Interviewer: The target is a NUDIX domain-containing protein from a Patescibacteria bacterium: MRYRISCGVIPVHRDKNNTFRFLLVQGHGDFWGFPKGHKKKHETHQQTAERELLEETGISCDRYLKNTFFTERYRIHKKKGTDIIKKVLYLVGCTSDTQVTLQTTELKSYGWFTLTEARKKLIENRADMLQEVAHILKEDS

The starting design is a 74-residue minibinder: MTVEEVLRKFLRENGFGENEEKLVELFLKLMFEEFDEDEEHKKIEKEYNRLLPKEARKKLKKEMKRHGHHFFDD

A model of the two together, with the target as the first chain:
Amino acid sequence: MRYRISCGVIPVHRDKNNTFRFLLVQGHGDFWGFPKGHKKKHETHQQTAERELLEETGISCDRYLKNTFFTERYRIHKKKGTDIIKKVLYLVGCTSDTQVTLQTTELKSYGWFTLTEARKKLIENRADMLQEVAHILKEDS
Amino acid sequence: MTVEEVLRKFLRENGFGENEEKLVELFLKLMFEEFDEDEEHKKIEKEYNRLLPKEARKKLKKEMKRHGHHFFDD
Repeated sequence: MRYRISCGVIPVHRDKNNTFRFLLVQGHGDFWGFPKGHKKKHETHQQTAERELLEETGISCDRYLKNTFFTERYRIHKKKGTDIIKKVLYLVGCTSDTQVTLQTTELKSYGWFTLTEARKKLIENRADMLQEVAHILKEDS
Repeated sequence: MTVEEVLRKFLRENGFGENEEKLVELFLKLMFEEFDEDEEHKKIEKEYNRLLPKEARKKLKKEMKRHGHHFFDD
């Protein structure tokens, strides 16, 4: 197996009703997740995360939660070649701008979802991750 | 506190200070480096697990979470 690093952002927006909404994206494989991409050697984790967020969605966050990140690990099964263990590090970014310009070569759909809505779309591990993000955001407010 | 600062504090406070530098090296490699060969990753993981037993690793994960570092599917 090969081990690869990606970085991403869990983007957060407080809507007009003071409800937190989270940006989810859907790849062409039908799974919902957060914007992310492969880390470049010369970038910090945050630099990669911000670059990939901008490239995939057009979003630049106003601020990031300090000393807060989430990681997930999953296996990508390859028909040819060696399987990949992907480690993804996510920062939590807050934004007032919700205008998404989707990179359609990579992604087929997106949405700004409440916690309840987002959890229904995410696989269990990502749903649990987002539940913890929501908990932190309530304490931070 | 950064991941490294939390790790170092944890190791000193829980009786793993003798191997602090080695454990820090191994942890950072396992968490933040890429590997082209599974055998290299397995060697590092085996040594890390030998030096930091399962119960200590569980406590470390909880301590990391207290400082904002959340690891899923470890």

How does it sit?

Designer: The binder's C-terminal strand pairs with the target strand carrying F69 and T71, while binder H70 and F72 reach toward a target helix. Nearby, the binder's loop from E34 to D36 lies along target Y3, R4 and I5. These structures, and every effect on binding, are computed predictions rather than measurements.

Interviewer: What does the binder edit H70F do?

Designer: H70 hydrogen-bonds through its backbone to target F69 and T71, and rests against target F70, E132 and I136. The mutant comes out ahead in the prediction and becomes the working design. Phenylalanine keeps those contacts, and binder F72 and D74 gain backbone bonds to target R73. A less polar ring probably suits this partly hydrophobic patch.

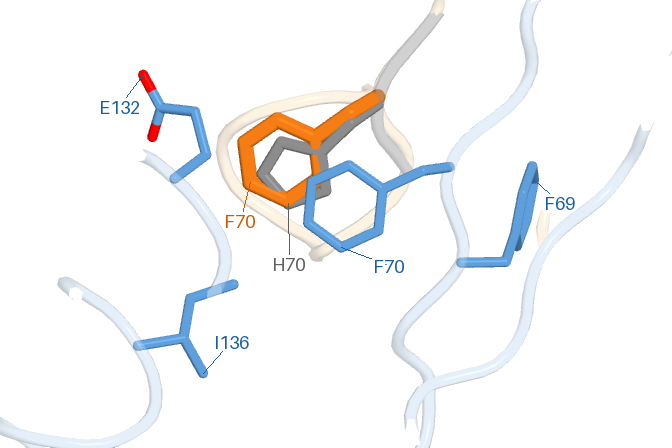
H70F, with the old side chain gray, the new one orange, and target F69, F70, E132 and I136 blue. Each close-up shows one of several predicted models, with close polar atoms joined by dashes; the description keeps to bonds found in a majority of the models.

Interviewer: What about E34Y with F70Y?

Designer: E34 touches target R4 and I5 and bonds to the I5 backbone; binder F70 occupies the patch just described. This pair falls far behind in the prediction. The mutant cannot be placed reliably, so no contacts explain which tyrosine is responsible.

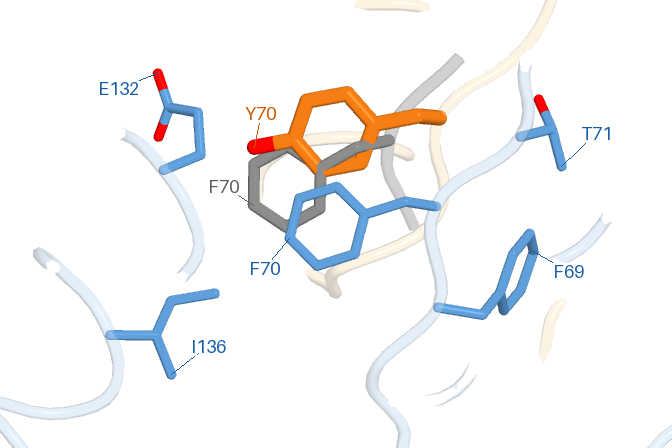
F70Y overlaid on the earlier pose, near target F70, E132 and I136.

Interviewer: And L30Y, in the binder's second helix?

Designer: L30 bonds to target K87 through its backbone. The prediction comes out about level, so leucine stays. Tyrosine keeps that bond, which presumably needs no particular side chain, and binder F32 picks up contact with target F69.

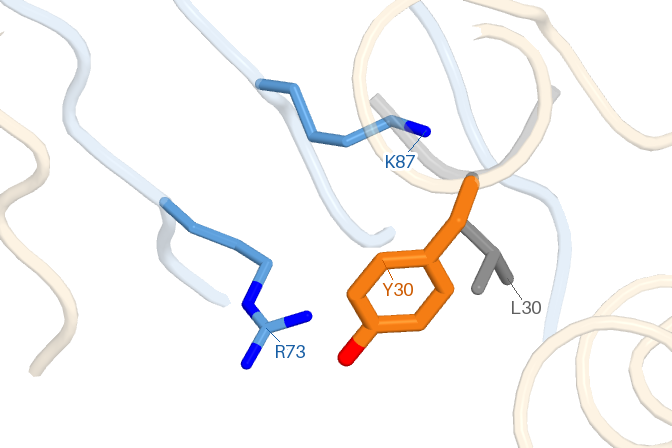
L30Y beside target R73 and K87.

Interviewer: How does F70L fare?

Designer: The binder's ring lies against target F70, E132 and I136. Leucine comes out far behind. It preserves the backbone pairing but no longer reaches I136, and binder D73 loses its packing against target R73. Being hydrophobic seems insufficient here without the ring's size and shape.

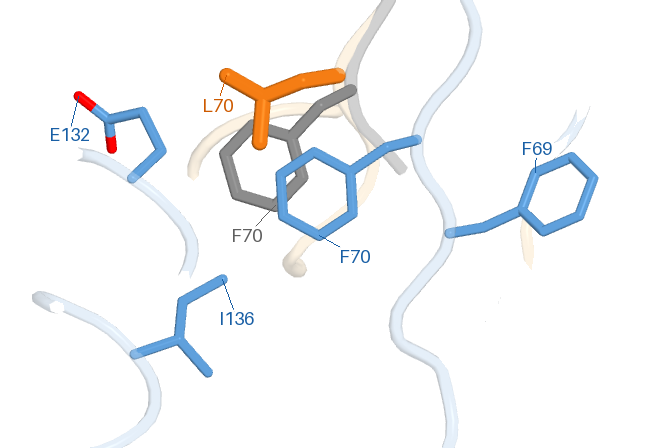
F70L among target F69, F70, E132 and I136.

Interviewer: Suppose D36Y and F72K go in together.

Designer: D36 forms a salt bridge with target R4. F72 nestles against target F70, D128 and M129, its backbone paired with T71 and R73. The prediction puts this mutant far behind. Y36 touches target R2 instead, and K72 keeps only a backbone bond to target T71. Losing either the charge pair or the aromatic packing could account for it.

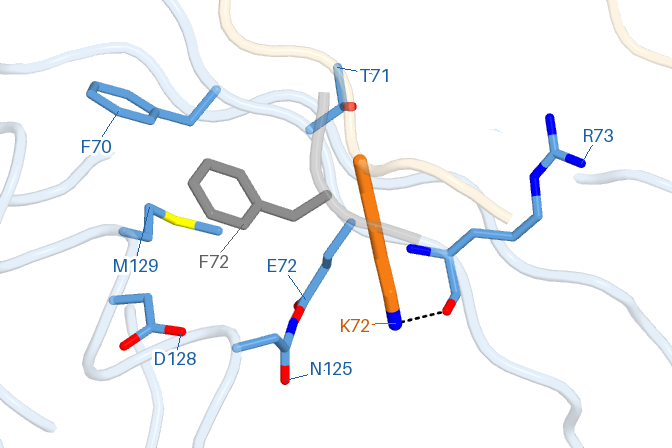
F72K with target F70, T71, R73, D128 and M129.

Interviewer: What happens with E34V and F72Y?

Designer: E34 holds the loop against target R4 and I5, and F72 spans the target's strand and helix. Together the edits come out far behind. Y72 keeps its backbone pairing and helix contact, but V34 moves to target K41, and binder F35 loses target Y3 and R4. The displaced loop looks the likelier cause, though this pair cannot establish that.

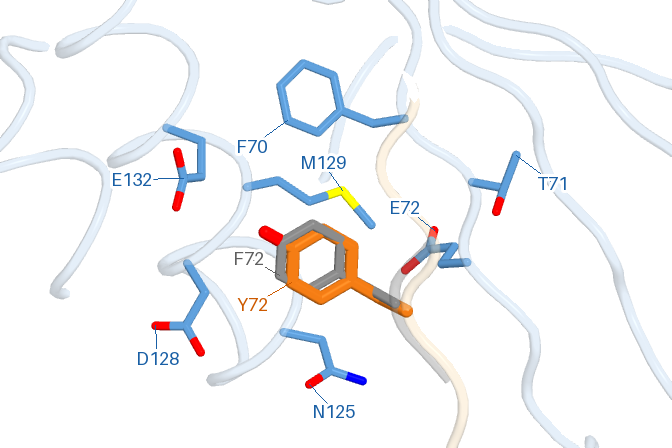
F72Y near target E72, N125, D128 and M129.

Interviewer: And F35Y with D73E?

Designer: F35 leans on target Y3, with backbone bonds to Y3 and R4. D73 touches target R73 and bonds through its backbone to N125. The mutant roughly ties with the working design and is not kept. Those contacts persist, and E73 adds a salt bridge to target R73, so both edits appear tolerated without net gain.

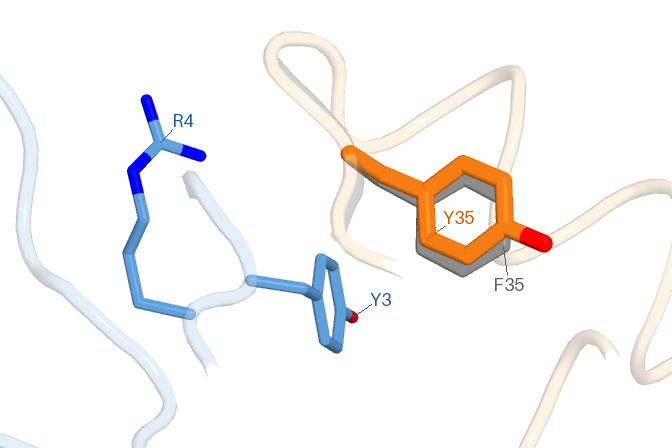
F35Y beside target Y3 and R4.

Interviewer: What of E34Y with F70M?

Designer: These replace the glutamate at target R4 and I5 and the ring at target F70, E132 and I136. The result lands far behind in the prediction, with no dependable placement. Both regions may be disturbed, but their shares cannot be separated.

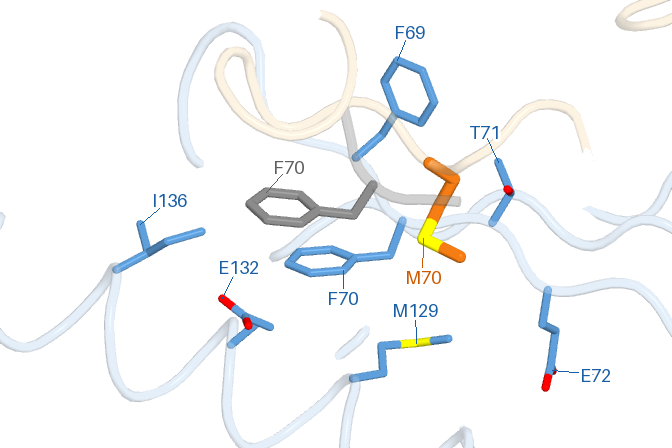
F70M superimposed on the earlier pose, with target F70, M129, E132 and I136.

Interviewer: How about E33G, in the loop?

Designer: E33 only grazes target I5. Glycine comes out about even, and E33 remains. The contact stays marginal, suggesting this side chain contributes little.

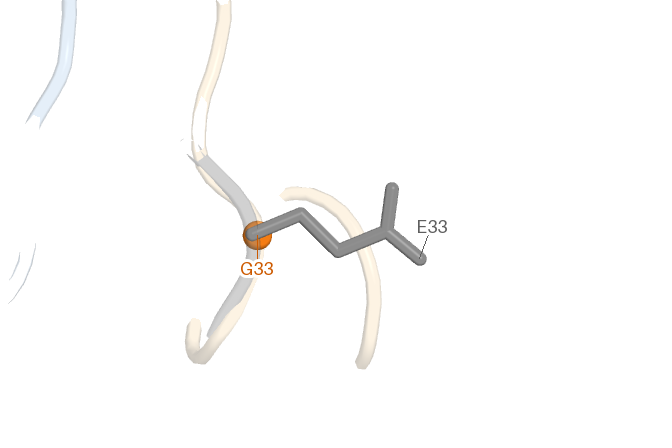
E33G, with no target residue close enough to draw.

Interviewer: What does H41Y do in the third helix?

Designer: H41 lies against target Y3 and hydrogen-bonds to it. Tyrosine comes out ahead in the prediction and joins H70F in the working design. It keeps the packing but loses that bond. Perhaps the larger ring covers Y3 better; the contacts alone don't explain the gain.

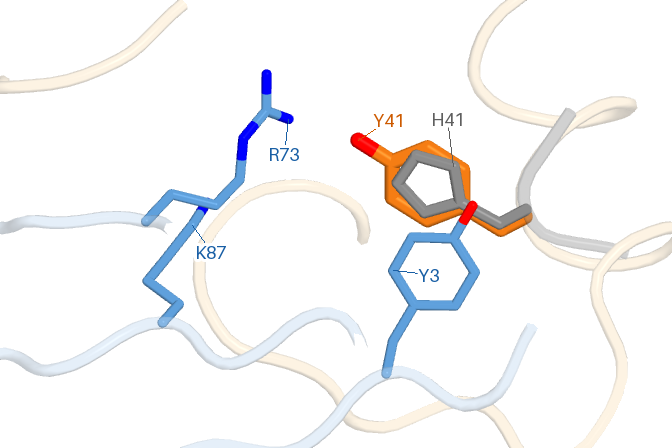
H41Y with target Y3, R73 and K87.

Interviewer: And G68Y, just before the binder's strand?

Designer: G68 pairs its backbone with target F69. This mutant comes out far behind, and its position on the target is uncertain. A bulky ring may not fit at the strand's entrance, or may disfavor the backbone shape needed there.

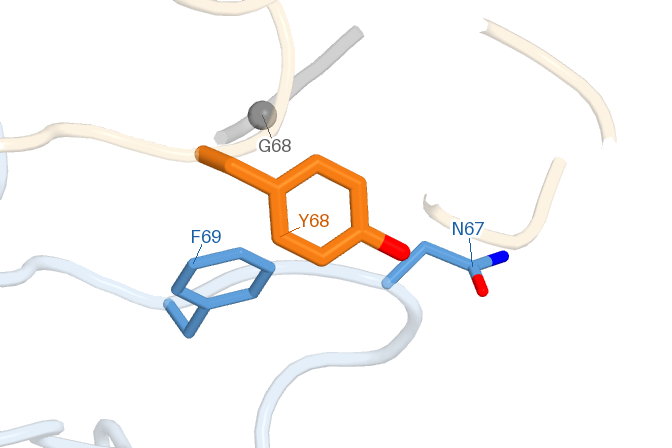
G68Y laid onto the earlier pose, beside target N67 and F69.

Interviewer: What follows from E34A with F35L?

Designer: These neighbors hold the loop along target Y3, R4 and I5. The prediction leaves the mutant far behind, without a trustworthy pose. Removing both the carboxylate and the ring plausibly loosens the loop, though neither edit is isolated.

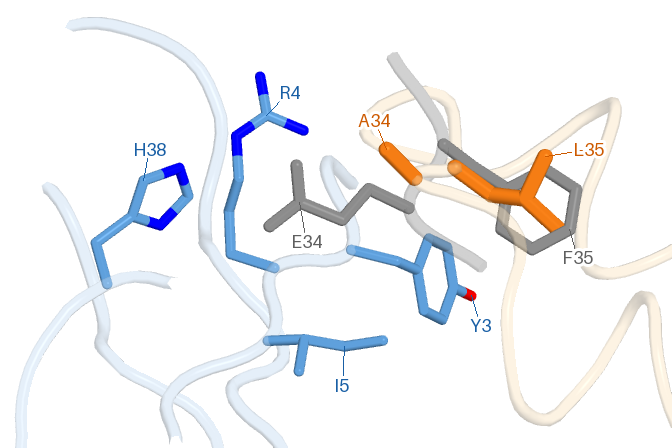
E34A and F35L overlaid on the earlier pose, with target Y3, R4, I5 and H38.

Interviewer: And F35W with F71L?

Designer: F35 rests on target Y3, and binder F71 covers target F69 and T71. This combination comes out far behind. W35 retains the loop contacts, whereas L71 loses target T71 and binder F72 loses its backbone bond to target R73, although binder D74 gains a salt bridge there. That points toward the strand edit, without clearing tryptophan.

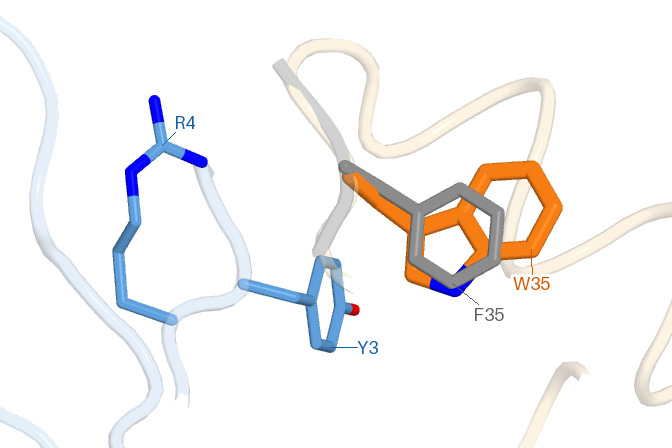
F35W next to target Y3 and R4.

Interviewer: How does L30I compare?

Designer: L30 offers its backbone to target K87. Isoleucine comes out neither ahead nor behind and is not carried forward. The bond survives, again suggesting that the side chain matters little.

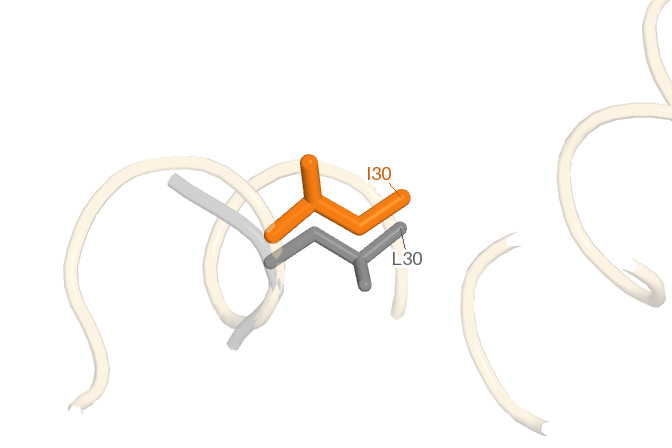
L30I, with no target residue near enough to show.

Interviewer: What about G68N with F72Y?

Designer: G68 contributes only its backbone bond to target F69, while F72 touches target F70, D128 and M129. The pair comes out ahead in the prediction, and both edits enter the working design. N68 keeps the bond and adds contact with target T68 and I136; Y72 trades target F70 for N125. Asparagine is compact and tolerates many glycine-like backbone shapes, so it may fit where tyrosine does not. Still, either edit could supply the gain.

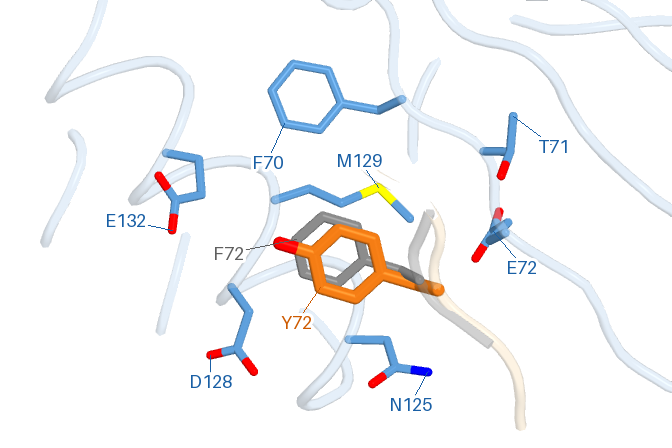
F72Y among target F70, N125, D128 and M129.

Interviewer: What does F70R do?

Designer: Binder F70 sits against the target's acidic E132 and hydrophobic F70 and I136. In the prediction, arginine falls far behind. It forms a salt bridge with E132 but loses I136, so a charge pair apparently cannot replace the ring's packing.

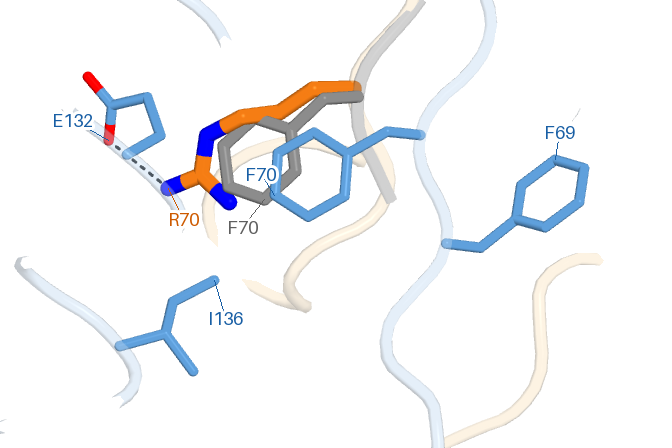
F70R with target F69, F70, E132 and I136.

Interviewer: And H69F with D73G?

Designer: H69 touches target N67 and F69 and bonds to the N67 backbone; D73 lies against target R73. This mutant comes out ahead and becomes the working design. The new phenylalanine gives up the bond but adds contact with target T68. G73 barely reaches the target, while binder D74 swaps its backbone bond to target R73 for a salt bridge and leaves target Y74. Broader ring packing or a freer tail might be responsible.

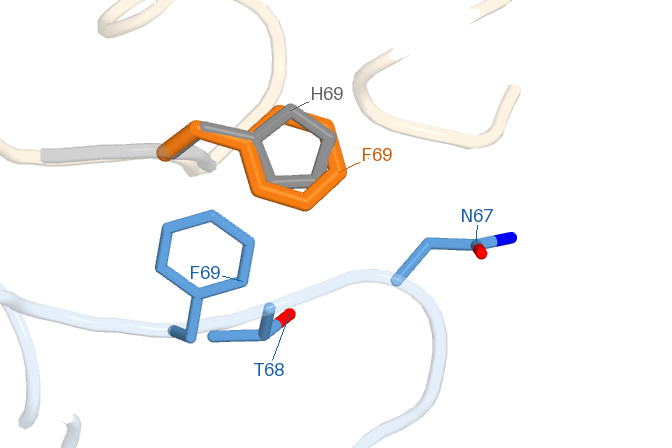
H69F beside target N67, T68 and F69.

Interviewer: How do E33R and F35L fare?

Designer: E33 skims target I5, and F35 packs against target Y3 with backbone bonds to Y3 and R4. The mutant comes out behind in the prediction. R33 remains peripheral, L35 scarcely meets Y3, and binder E34 and D38 lose their bonds to target I5 and M1. Since position 33 tolerates glycine, the missing ring is the likelier cause.

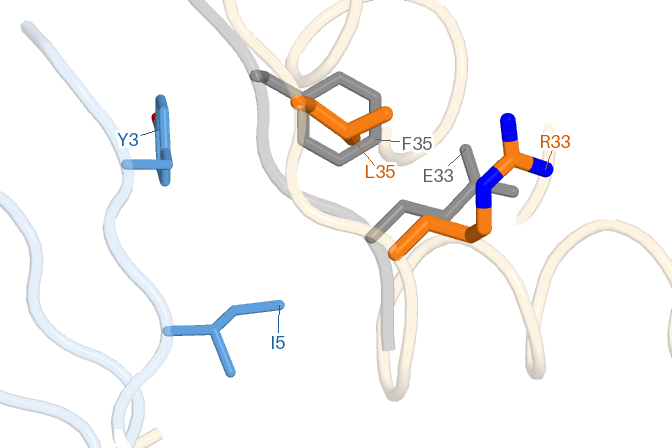
F35L and E33R with target Y3 and I5.

Interviewer: Which design is best overall?

Designer: The one carrying H41Y, G68N, H69F, H70F, F72Y and D73G. It comes out far ahead of the start in the prediction, with a confidently modelled interface: MTVEEVLRKFLRENGFGENEEKLVELFLKLMFEEFDEDEEYKKIEKEYNRLLPKEARKKLKKEMKRHNFFFYGD

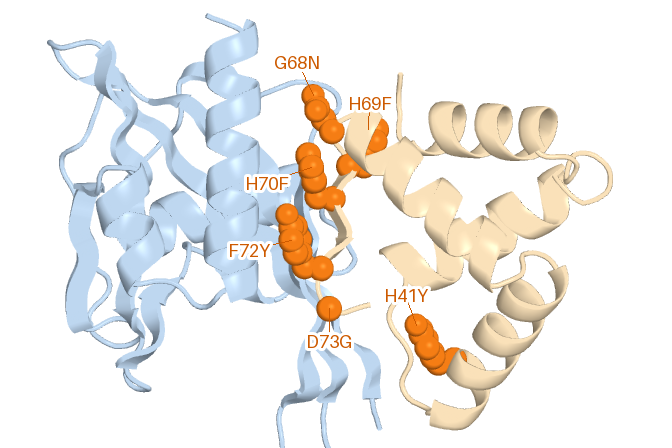
The final complex, with the target pale blue, the binder pale orange, and side chains changed from the start as orange spheres.

Interviewer: So what does this target want from a binder?

Designer: The predictions favor an aromatic-rich strand paired along target F69 to R73. Phenylalanine at binder position 70 has the clearest support, beating histidine, leucine and arginine. Rings at binder 69, 71 and 72, and a compact asparagine at 68, also feature, though their evidence comes from paired edits.

Along the target's N-terminal strand, the predictions favor tyrosine at binder 41 and, less certainly, keeping binder E34 by target I5, a ring at 35 on target Y3, and D36 against target R4. Binder positions 30 and 33 seem permissive. The changes to avoid are a bulky ring at 68, stripping rings from the strand or loop, and replacing E34, since every mutant that does so falls behind.